Side-chain substitutions in a minibinder against a DUF1330 domain-containing protein

A phenylalanine on a β-strand was the lone aromatic residue of the site examined on the target, a DUF1330 domain-containing protein from Actinomycetes. The site also included a helical surface rich in alanine and glutamate.

Target sequence: MSAYMVIDIHPTDAEAMAEYAAGALPILERFGGRVVAFDPRPVPLEGEWSPTQVIIVEFADKDAVRAYLDSSDYRPWKAIRQSASLGRSVAVDGVPA

Starting binder, 82 residues: DDQDAANEGFAIFFLIQLKIRQASDKESLEKVAKEIDEFVERVVEYFEEKAKKNPNVAKLARLFARMIAILVEALAKRFKQQ

Co-folded model of the target and the binder:
Amino acid sequence: MSAYMVIDIHPTDAEAMAEYAAGALPILERFGGRVVAFDPRPVPLEGEWSPTQVIIVEFADKDAVRAYLDSSDYRPWKAIRQSASLGRSVAVDGVPA
Amino acid sequence: DDQDAANEGFAIFFLIQLKIRQASDKESLEKVAKEIDEFVERVVEYFEEKAKKNPNVAKLARLFARMIAILVEALAKRFKQQ
């Protein structure tokens, strides 16, 4: 059963974010993550939520999401992303088949 | 404006990078190489239009040059894996 990390992110430093993406994607893949959606123009449907970009990443489970986020390999890239963007994220379980 | 151009460029860059990393075979990588060529052409056209009078042109040019270099390096690594 999969888990999904849903990321609402607004880049404030595109150059740093480009470096971040190049450095972090291989690490995300090593932890079993796969980007299943990326939309730089999400459509607001209702509520007070108008995100700039949304990314959805599939992992095997929430423990894998946590392992990636807390990994020593990811830590320096996390610092870059936090300095170069505004955002928030959650992890959710997929619906069992 | 320059911020909008940077954000649009980043979105294209990120999508291409995902395609490079998630491509399943050499044919898919060759299609992505064409997308990189198209991105470069759009960047060249953008700078030809903007170069004369925008004080931020050098900064934006460095951003796009760095993004293209990253894509080319990632693509080359994937071809070596195939």
């Amino acid at each position: 059963m999969s888990a999904y990390m849903v990321i609402d992110i607004h880049p404030t430093d595109a150059e740093a974010m480009a470096e971040y993406a190049a450095g972090a994607l291989p690490i995300l893949e090593r932890f079993g993550g796969r980007v299943v959606a990326f939309d730089p123009r999400p459509v607001p449907l209702e509520g007070e939520w108008s995100p700039t970009q949304v990314i959805i990443v599939e992992f095997a489970d929430k423990d894998a999401v946590r392992a990636y986020l807390d990994s020593s390999d990811y830590r320096p890239w996390k610092a870059i992303r936090q300095s170069a963007s505004l955002g928030r994220s959650v992890a959710v379980d997929g619906v069992p088949a | 404006d320059d911020q909008d151009a940077a954000n649009e460029g980043f979105a294209i860059f990120f999508l291409i990078q995902l395609k490079i990393r998630q491509a399943s075979d050499k044919e898919s990588l060759e299609k992505v190489a064409k997308e990189i060529d198209e991105f470069v052409e759009r960047v060249v056209e953008y700078f030809e239009e903007k170069a004369k009078k925008n004080p931020n042109v050098a900064k934006l040019a460095r951003l796009f040059a760095r993004m293209i270099a990253i894509l080319v390096e990632a693509l080359a690594k994937r071809f070596k894996q195939q």

All structures and changes in binding were computed by prediction, and none was measured in the laboratory. Each mutant was compared with the template, meaning the best design up to that point. The first template, the starting binder, could not be placed reliably on the target.

1. L18→I + R21→F + L63→M was predicted to bind more tightly and became the template. The binder now adopted a defined position. On its helix 1, I18 lay against target V35 and F38, and F21 covered target L25 and P26, while M63 on helix 3 met target E15. Replacing a charged arginine opposite nonpolar residues plausibly helped, although no substitution was tested alone.

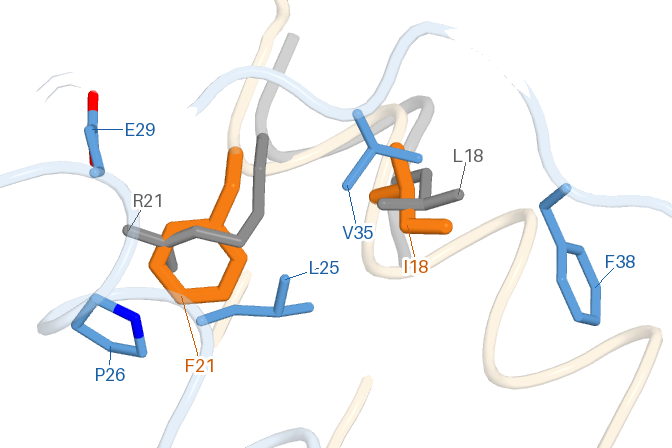
Binder R21→F and L18→I, with old side chains in gray, new ones in orange, and target L25, P26, E29, V35 and F38 in blue. Throughout, dashed lines are the polar contacts of just the one model drawn; some don't hold up in repeat predictions, and the text doesn't count them.

2. F14→Q + Q22→N, both in helix 1, was predicted to bind more weakly and was discarded. Binder F14 had occupied a hydrophobic patch formed by target A21, L25, F38 and I55. Binder Q22 had touched target R34 and V35 and hydrogen-bonded to the V35 backbone. The mutant had no reliable placement, perhaps because this template depended on burying the aromatic ring.

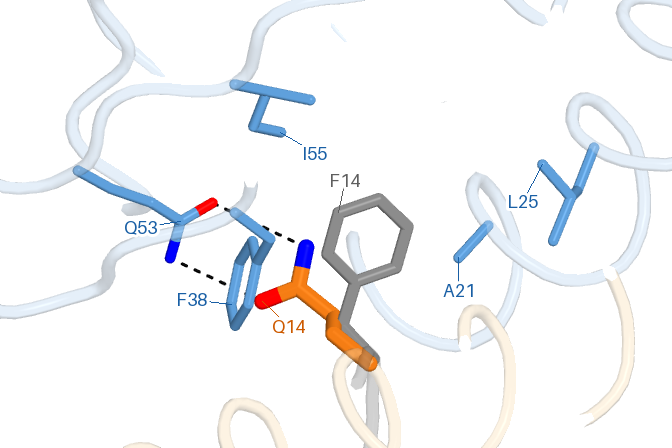
Binder F14→Q beside target A21, L25, F38, Q53 and I55.

3. F14→K + M67→K was also predicted to bind more weakly, leaving the template unchanged. Lysines replaced both the ring in the hydrophobic patch and a helix 3 methionine that had rested on target A14 and A18. The binding position again became uncertain, consistent with the cost of burying charges against nonpolar surfaces.

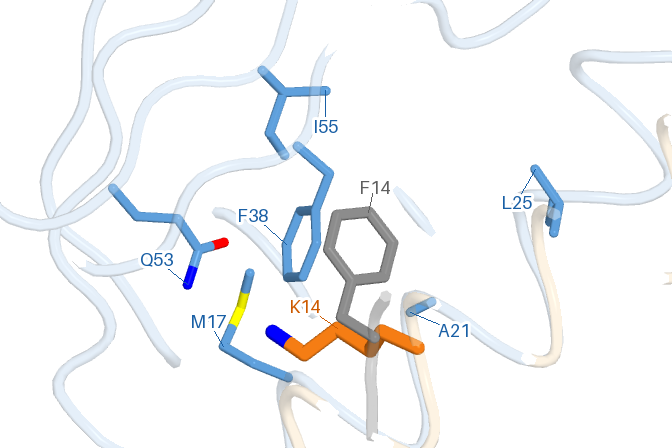
Binder F14→K among target M17, A21, L25, F38, Q53 and I55.

4. K59→R left predicted binding essentially unchanged and was not retained. This helix 3 substitution preserved the positive charge, and neither side chain made a persistent contact with the target.

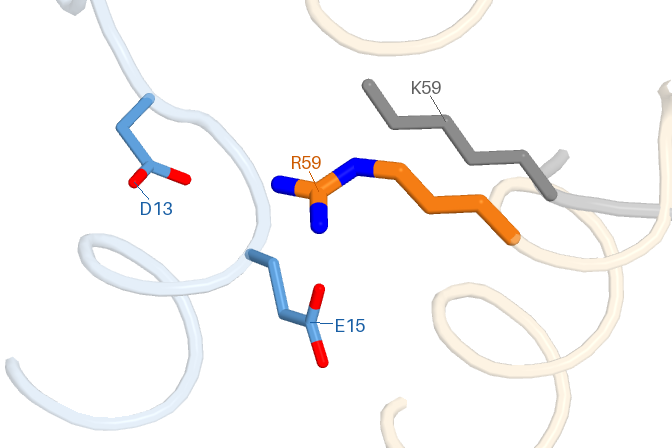
Binder K59→R with target D13 and E15.

5. With F13→I + Q22→N, the binder was predicted to bind more tightly, and both substitutions were kept. Binder I13 only grazed target A18, against which F13 had rested. The shorter N22 gave up the packing of Q22 but preserved the hydrogen bond to the target V35 backbone. Binder F10 moved from target P11, M17 and A18 to A14, binder Q17 gained a hydrogen bond to the target A18 backbone, and binder R66 reached target E15. Less bulk may have let helix 1 settle differently. The tolerance of N22 here pointed to F14→Q as the likelier liability in mutant 2.

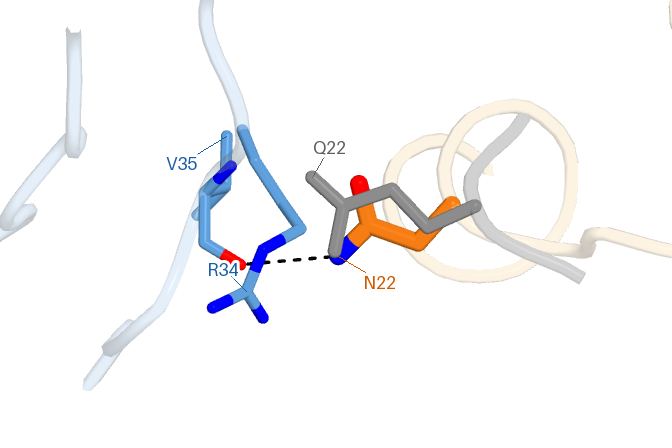
Binder Q22→N next to target R34 and V35.

6. N7→D + E8→D + F14→Q was predicted to bind more tightly and replaced the template. Binder position 7 still had no lasting contact, but D8 formed a salt bridge with target R41 that E8 had not. Binder Q14 lost the ring's contacts with target A21 and I55, stayed against F38 and hydrogen-bonded to Q53. Binder Q17 also settled against target A18. The contrast with mutant 2 suggested that the value of glutamine at position 14 depended on the surrounding binder residues.

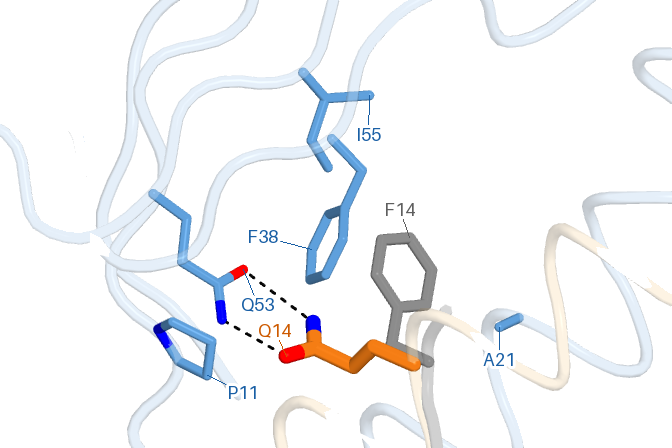
Binder F14→Q with target P11, A21, F38, Q53 and I55.

7. The mutant Q17→L + R42→G + R66→K, predicted to bind more weakly, was set aside. Binder L17 touched target A21 and A22, but its side chain could not hydrogen-bond to the A18 backbone. The bond from binder Q14 to target Q53 also disappeared. On helix 3, K66 paired with target E19 where R66 had paired with E15, and M67 left target A14 and E15. Binder position 42 made no stable contact, though glycine may have destabilized helix 2.

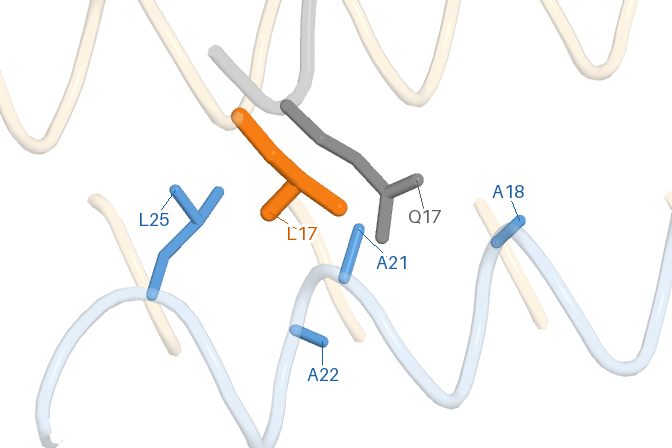
Binder Q17→L opposite target A18, A21, A22 and L25.

8. F10→Y alone was predicted to bind far more weakly and was rejected. Both rings at this helix 1 position contacted target P11, A14 and M17, so the contacts did not explain the loss. One possibility was that the added hydroxyl was partly buried without a hydrogen-bonding partner.

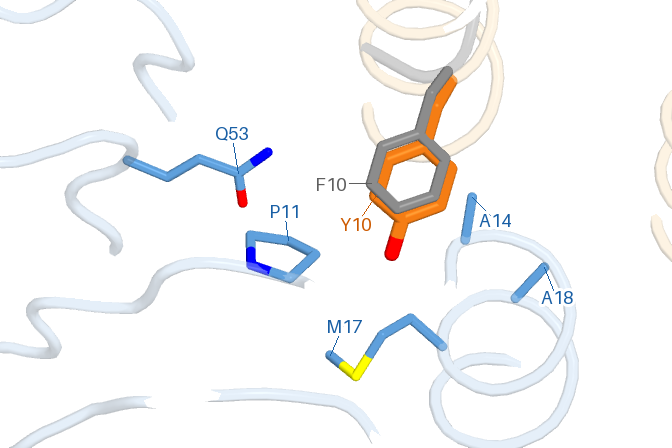
Binder F10→Y near target P11, A14, M17, A18 and Q53.

9. A51→G was predicted to bind more tightly and was carried forward. Neither residue at this binder loop position engaged the target consistently, leaving the gain unexplained by contacts. Glycine permits backbone angles that alanine disfavors and may have eased the turn.

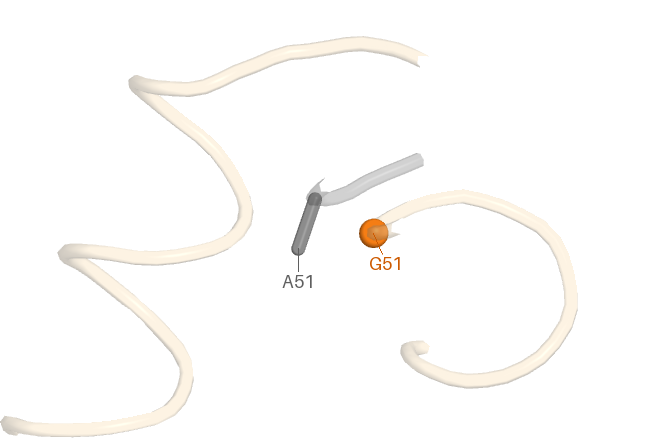
Binder A51→G, with no target residue near enough to be drawn.

10. L15→H + Q17→N was predicted to bind far more weakly, and the template stood. Binder H15 remained against target F38 but offered it a more polar surface than leucine had. Binder N17, one methylene shorter than glutamine, lost the hydrogen bond to the target A18 backbone and touched A22 and L25 instead. Either change could have been responsible, and a new salt bridge from binder R66 to target E19 did not compensate.

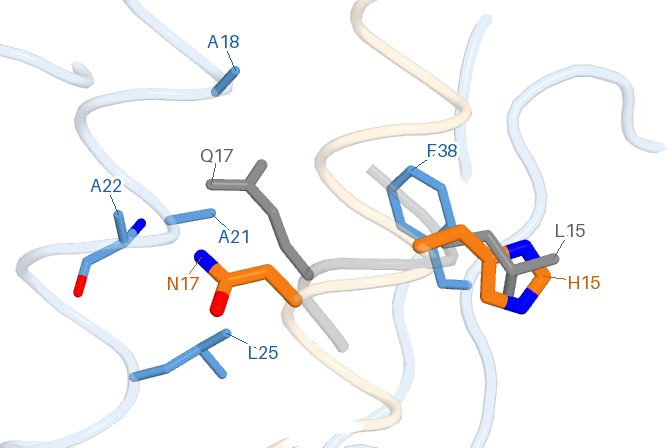
Binder Q17→N and L15→H with target A18, A21, A22, L25 and F38.

11. Carrying D8→F + Q17→F + R78→Q, the binder was predicted to bind more weakly and was not kept. Binder F8 lay against target R41 without the salt bridge, and Q78 on helix 3 only brushed target E29, the former charge partner of R78. Binder F17 exchanged the backbone hydrogen bond for contact with target A21 and A22, while binder Q14 lost its bond to target Q53. The added aromatic surface apparently could not offset these polar losses.

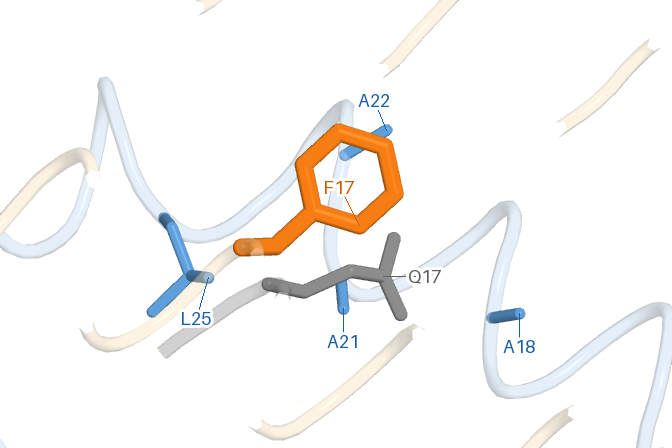
Binder Q17→F facing target A18, A21, A22 and L25.

12. M63→V made no appreciable difference to predicted binding, so methionine stayed. The shorter valine scarcely reached target E15, while binder R66 gained packing against that glutamate. The methionine contact therefore seemed minor or easily replaced.

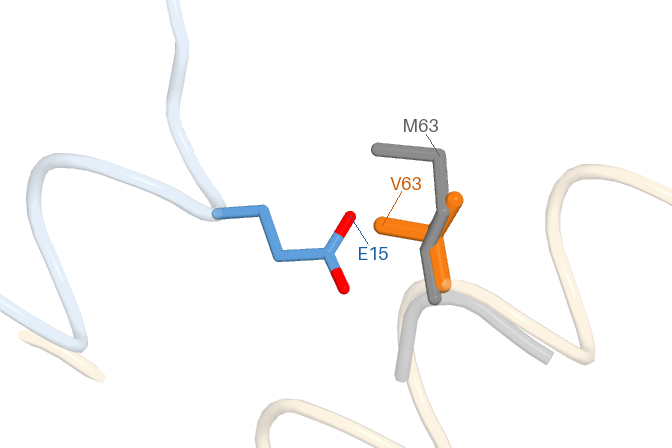
Binder M63→V beside target E15.

13. Q14→A + L15→F + F21→I was predicted to bind far more weakly and was dropped. In the template, binder Q14 and L15 had both touched target F38, Q14 had bonded to target Q53, and F21 had covered target L25 and P26. The mutant could not be placed with confidence. A gap at binder position 14 and crowding at 15 were plausible causes, but could not be separated from the change at 21.

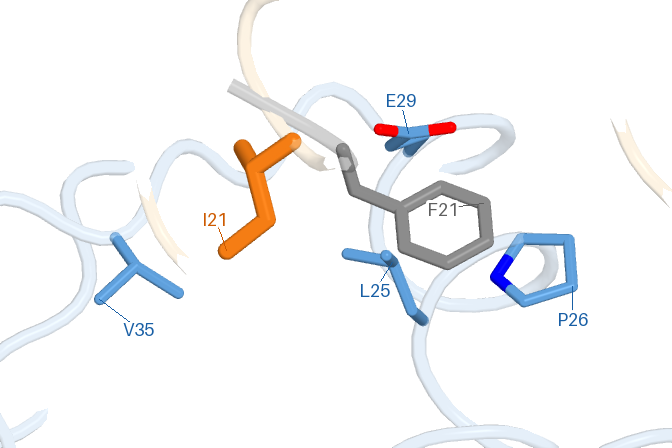
Binder F21→I with target L25, P26, E29 and V35.

14. D8→E + Q14→F + I70→L was predicted to bind about as tightly as the template and was not adopted. Binder E8 lost the salt bridge to target R41. Binder F14 gave up the bond to target Q53 and returned to A21, F38 and I55, and binder A11 also met target F38. On helix 3, L70 touched target A18 and E19 as isoleucine had. Nonpolar gains may have balanced the polar losses.

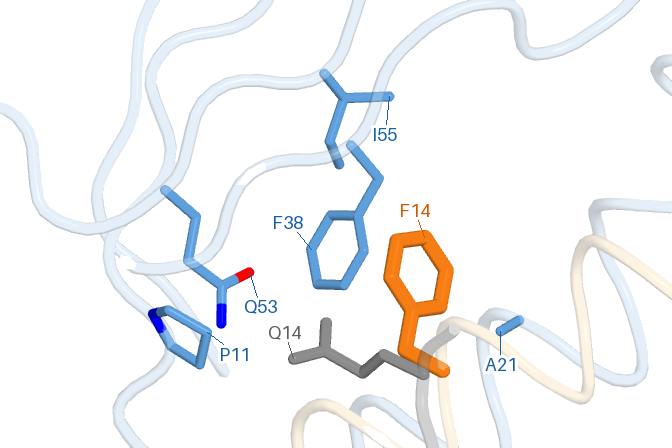
Binder Q14→F among target P11, A21, F38, Q53 and I55.

15. F21→V + E49→A, predicted to bind more tightly, became the template. Binder V21 kept the contact with target L25 and touched E29 in place of P26, while position 49 in helix 2 had no persistent contact before or after. A compact nonpolar side chain thus appeared sufficient at position 21, although an indirect contribution from A49 could not be excluded.

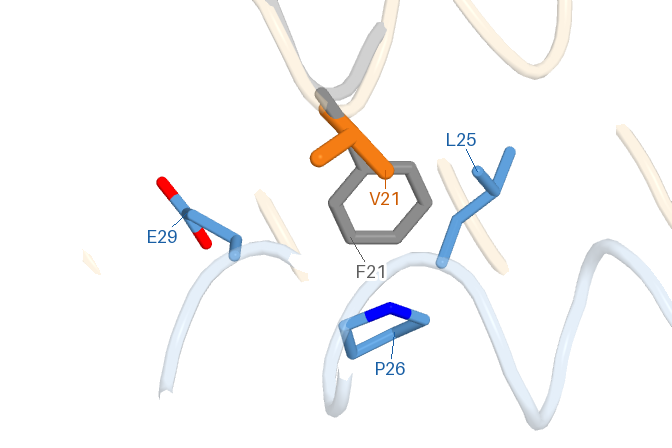
Binder F21→V alongside target L25, P26 and E29.

16. Q17→L + E27→K + R66→K was predicted to bind far more weakly and was rejected. Binder L17 again traded the hydrogen bond to target A18 for contact with A21 and A22. Binder K66 lost the salt bridge to target E15 and only grazed E19, while position 27 in helix 2 remained unengaged. The binder shifted, breaking the bond from its Q14 to target Q53 and drawing its M63 and M67 away from target E15 and A14, respectively.

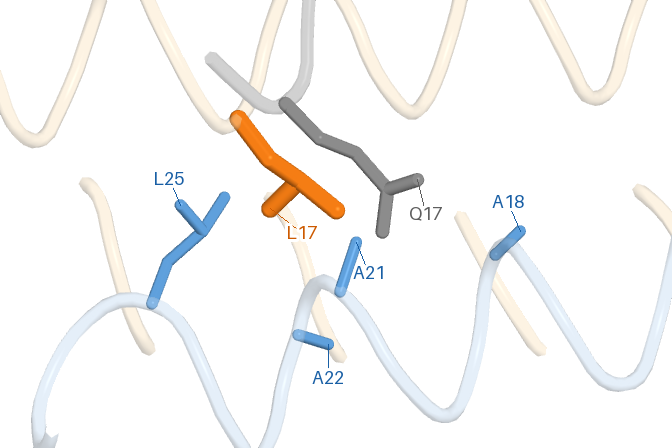
Binder Q17→L with target A18, A21, A22 and L25.

17. Q17→L + L71→Y was predicted to bind more weakly, and the template was retained. Neither residue at position 71 in helix 3 made a lasting target contact. Binder L17 lay on target A21 and A22, the binder shifted, and the hydrogen bonds to target A18 and Q53 were lost. Binder A11 also left target P40, and binder M63 left target E15. Because R66 was unchanged, this strengthened the inference that losing Q17 was itself costly.

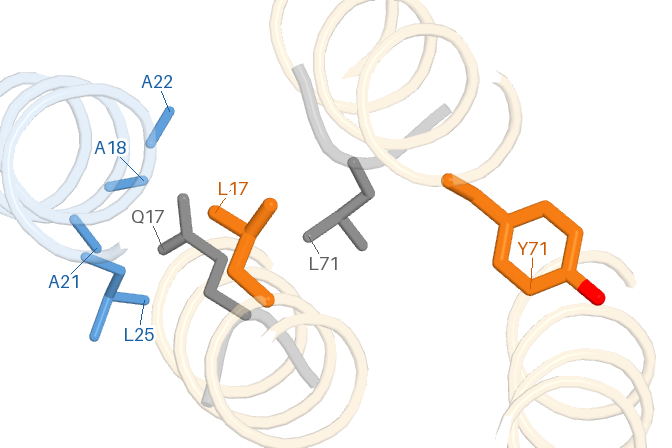
Binder Q17→L and L71→Y with target A18, A21, A22 and L25.

Mutant 15 was the best design overall, with a confidently modelled interface, and was predicted to bind far more tightly than the starting binder. It carried N7→D + E8→D + F13→I + F14→Q + L18→I + R21→V + Q22→N + E49→A + A51→G + L63→M.

Final sequence: DDQDAADDGFAIIQLIQIKIVNASDKESLEKVAKEIDEFVERVVEYFEAKGKKNPNVAKLARMFARMIAILVEALAKRFKQQ

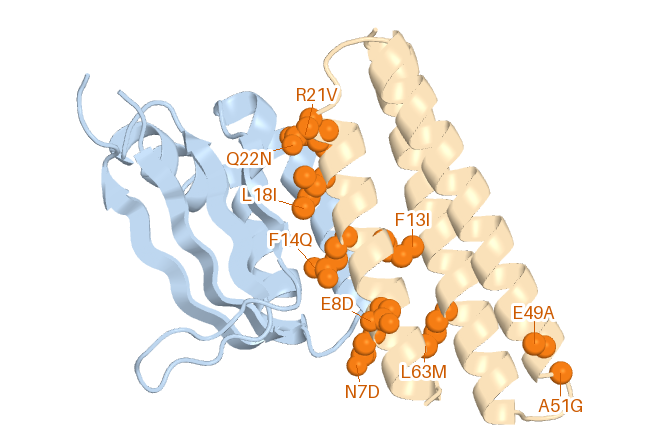
The whole final complex, with the target in pale blue, the binder in pale orange and side chains that differ from the start as orange spheres.

Against this target, the predictions favored nonpolar side chains along binder helix 1: F10 on target A14, A11 on target P40, L15 and I18 around target F38, and a compact V21 on target L25. Among these, they favored amides able to form hydrogen bonds, with Q17 reaching the target A18 backbone, N22 the target V35 backbone and Q14 target Q53. Phenylalanine was a workable alternative at position 14. Helix 3 supplied M67 and I70 against the target's alanine-rich helix, and binder D8, R66 and R78 complemented the charges of target R41, E15 and E29, respectively.

The predictions disfavored tyrosine at binder position 10, the only loss traced to a single substitution. Every mutant that replaced Q17 also fared worse, although each carried other changes. On similarly indirect evidence, the predictions argued against lysine or alanine at 14, histidine or phenylalanine at 15, lysine at 66 or 67, and removing the charges at 8 and 78.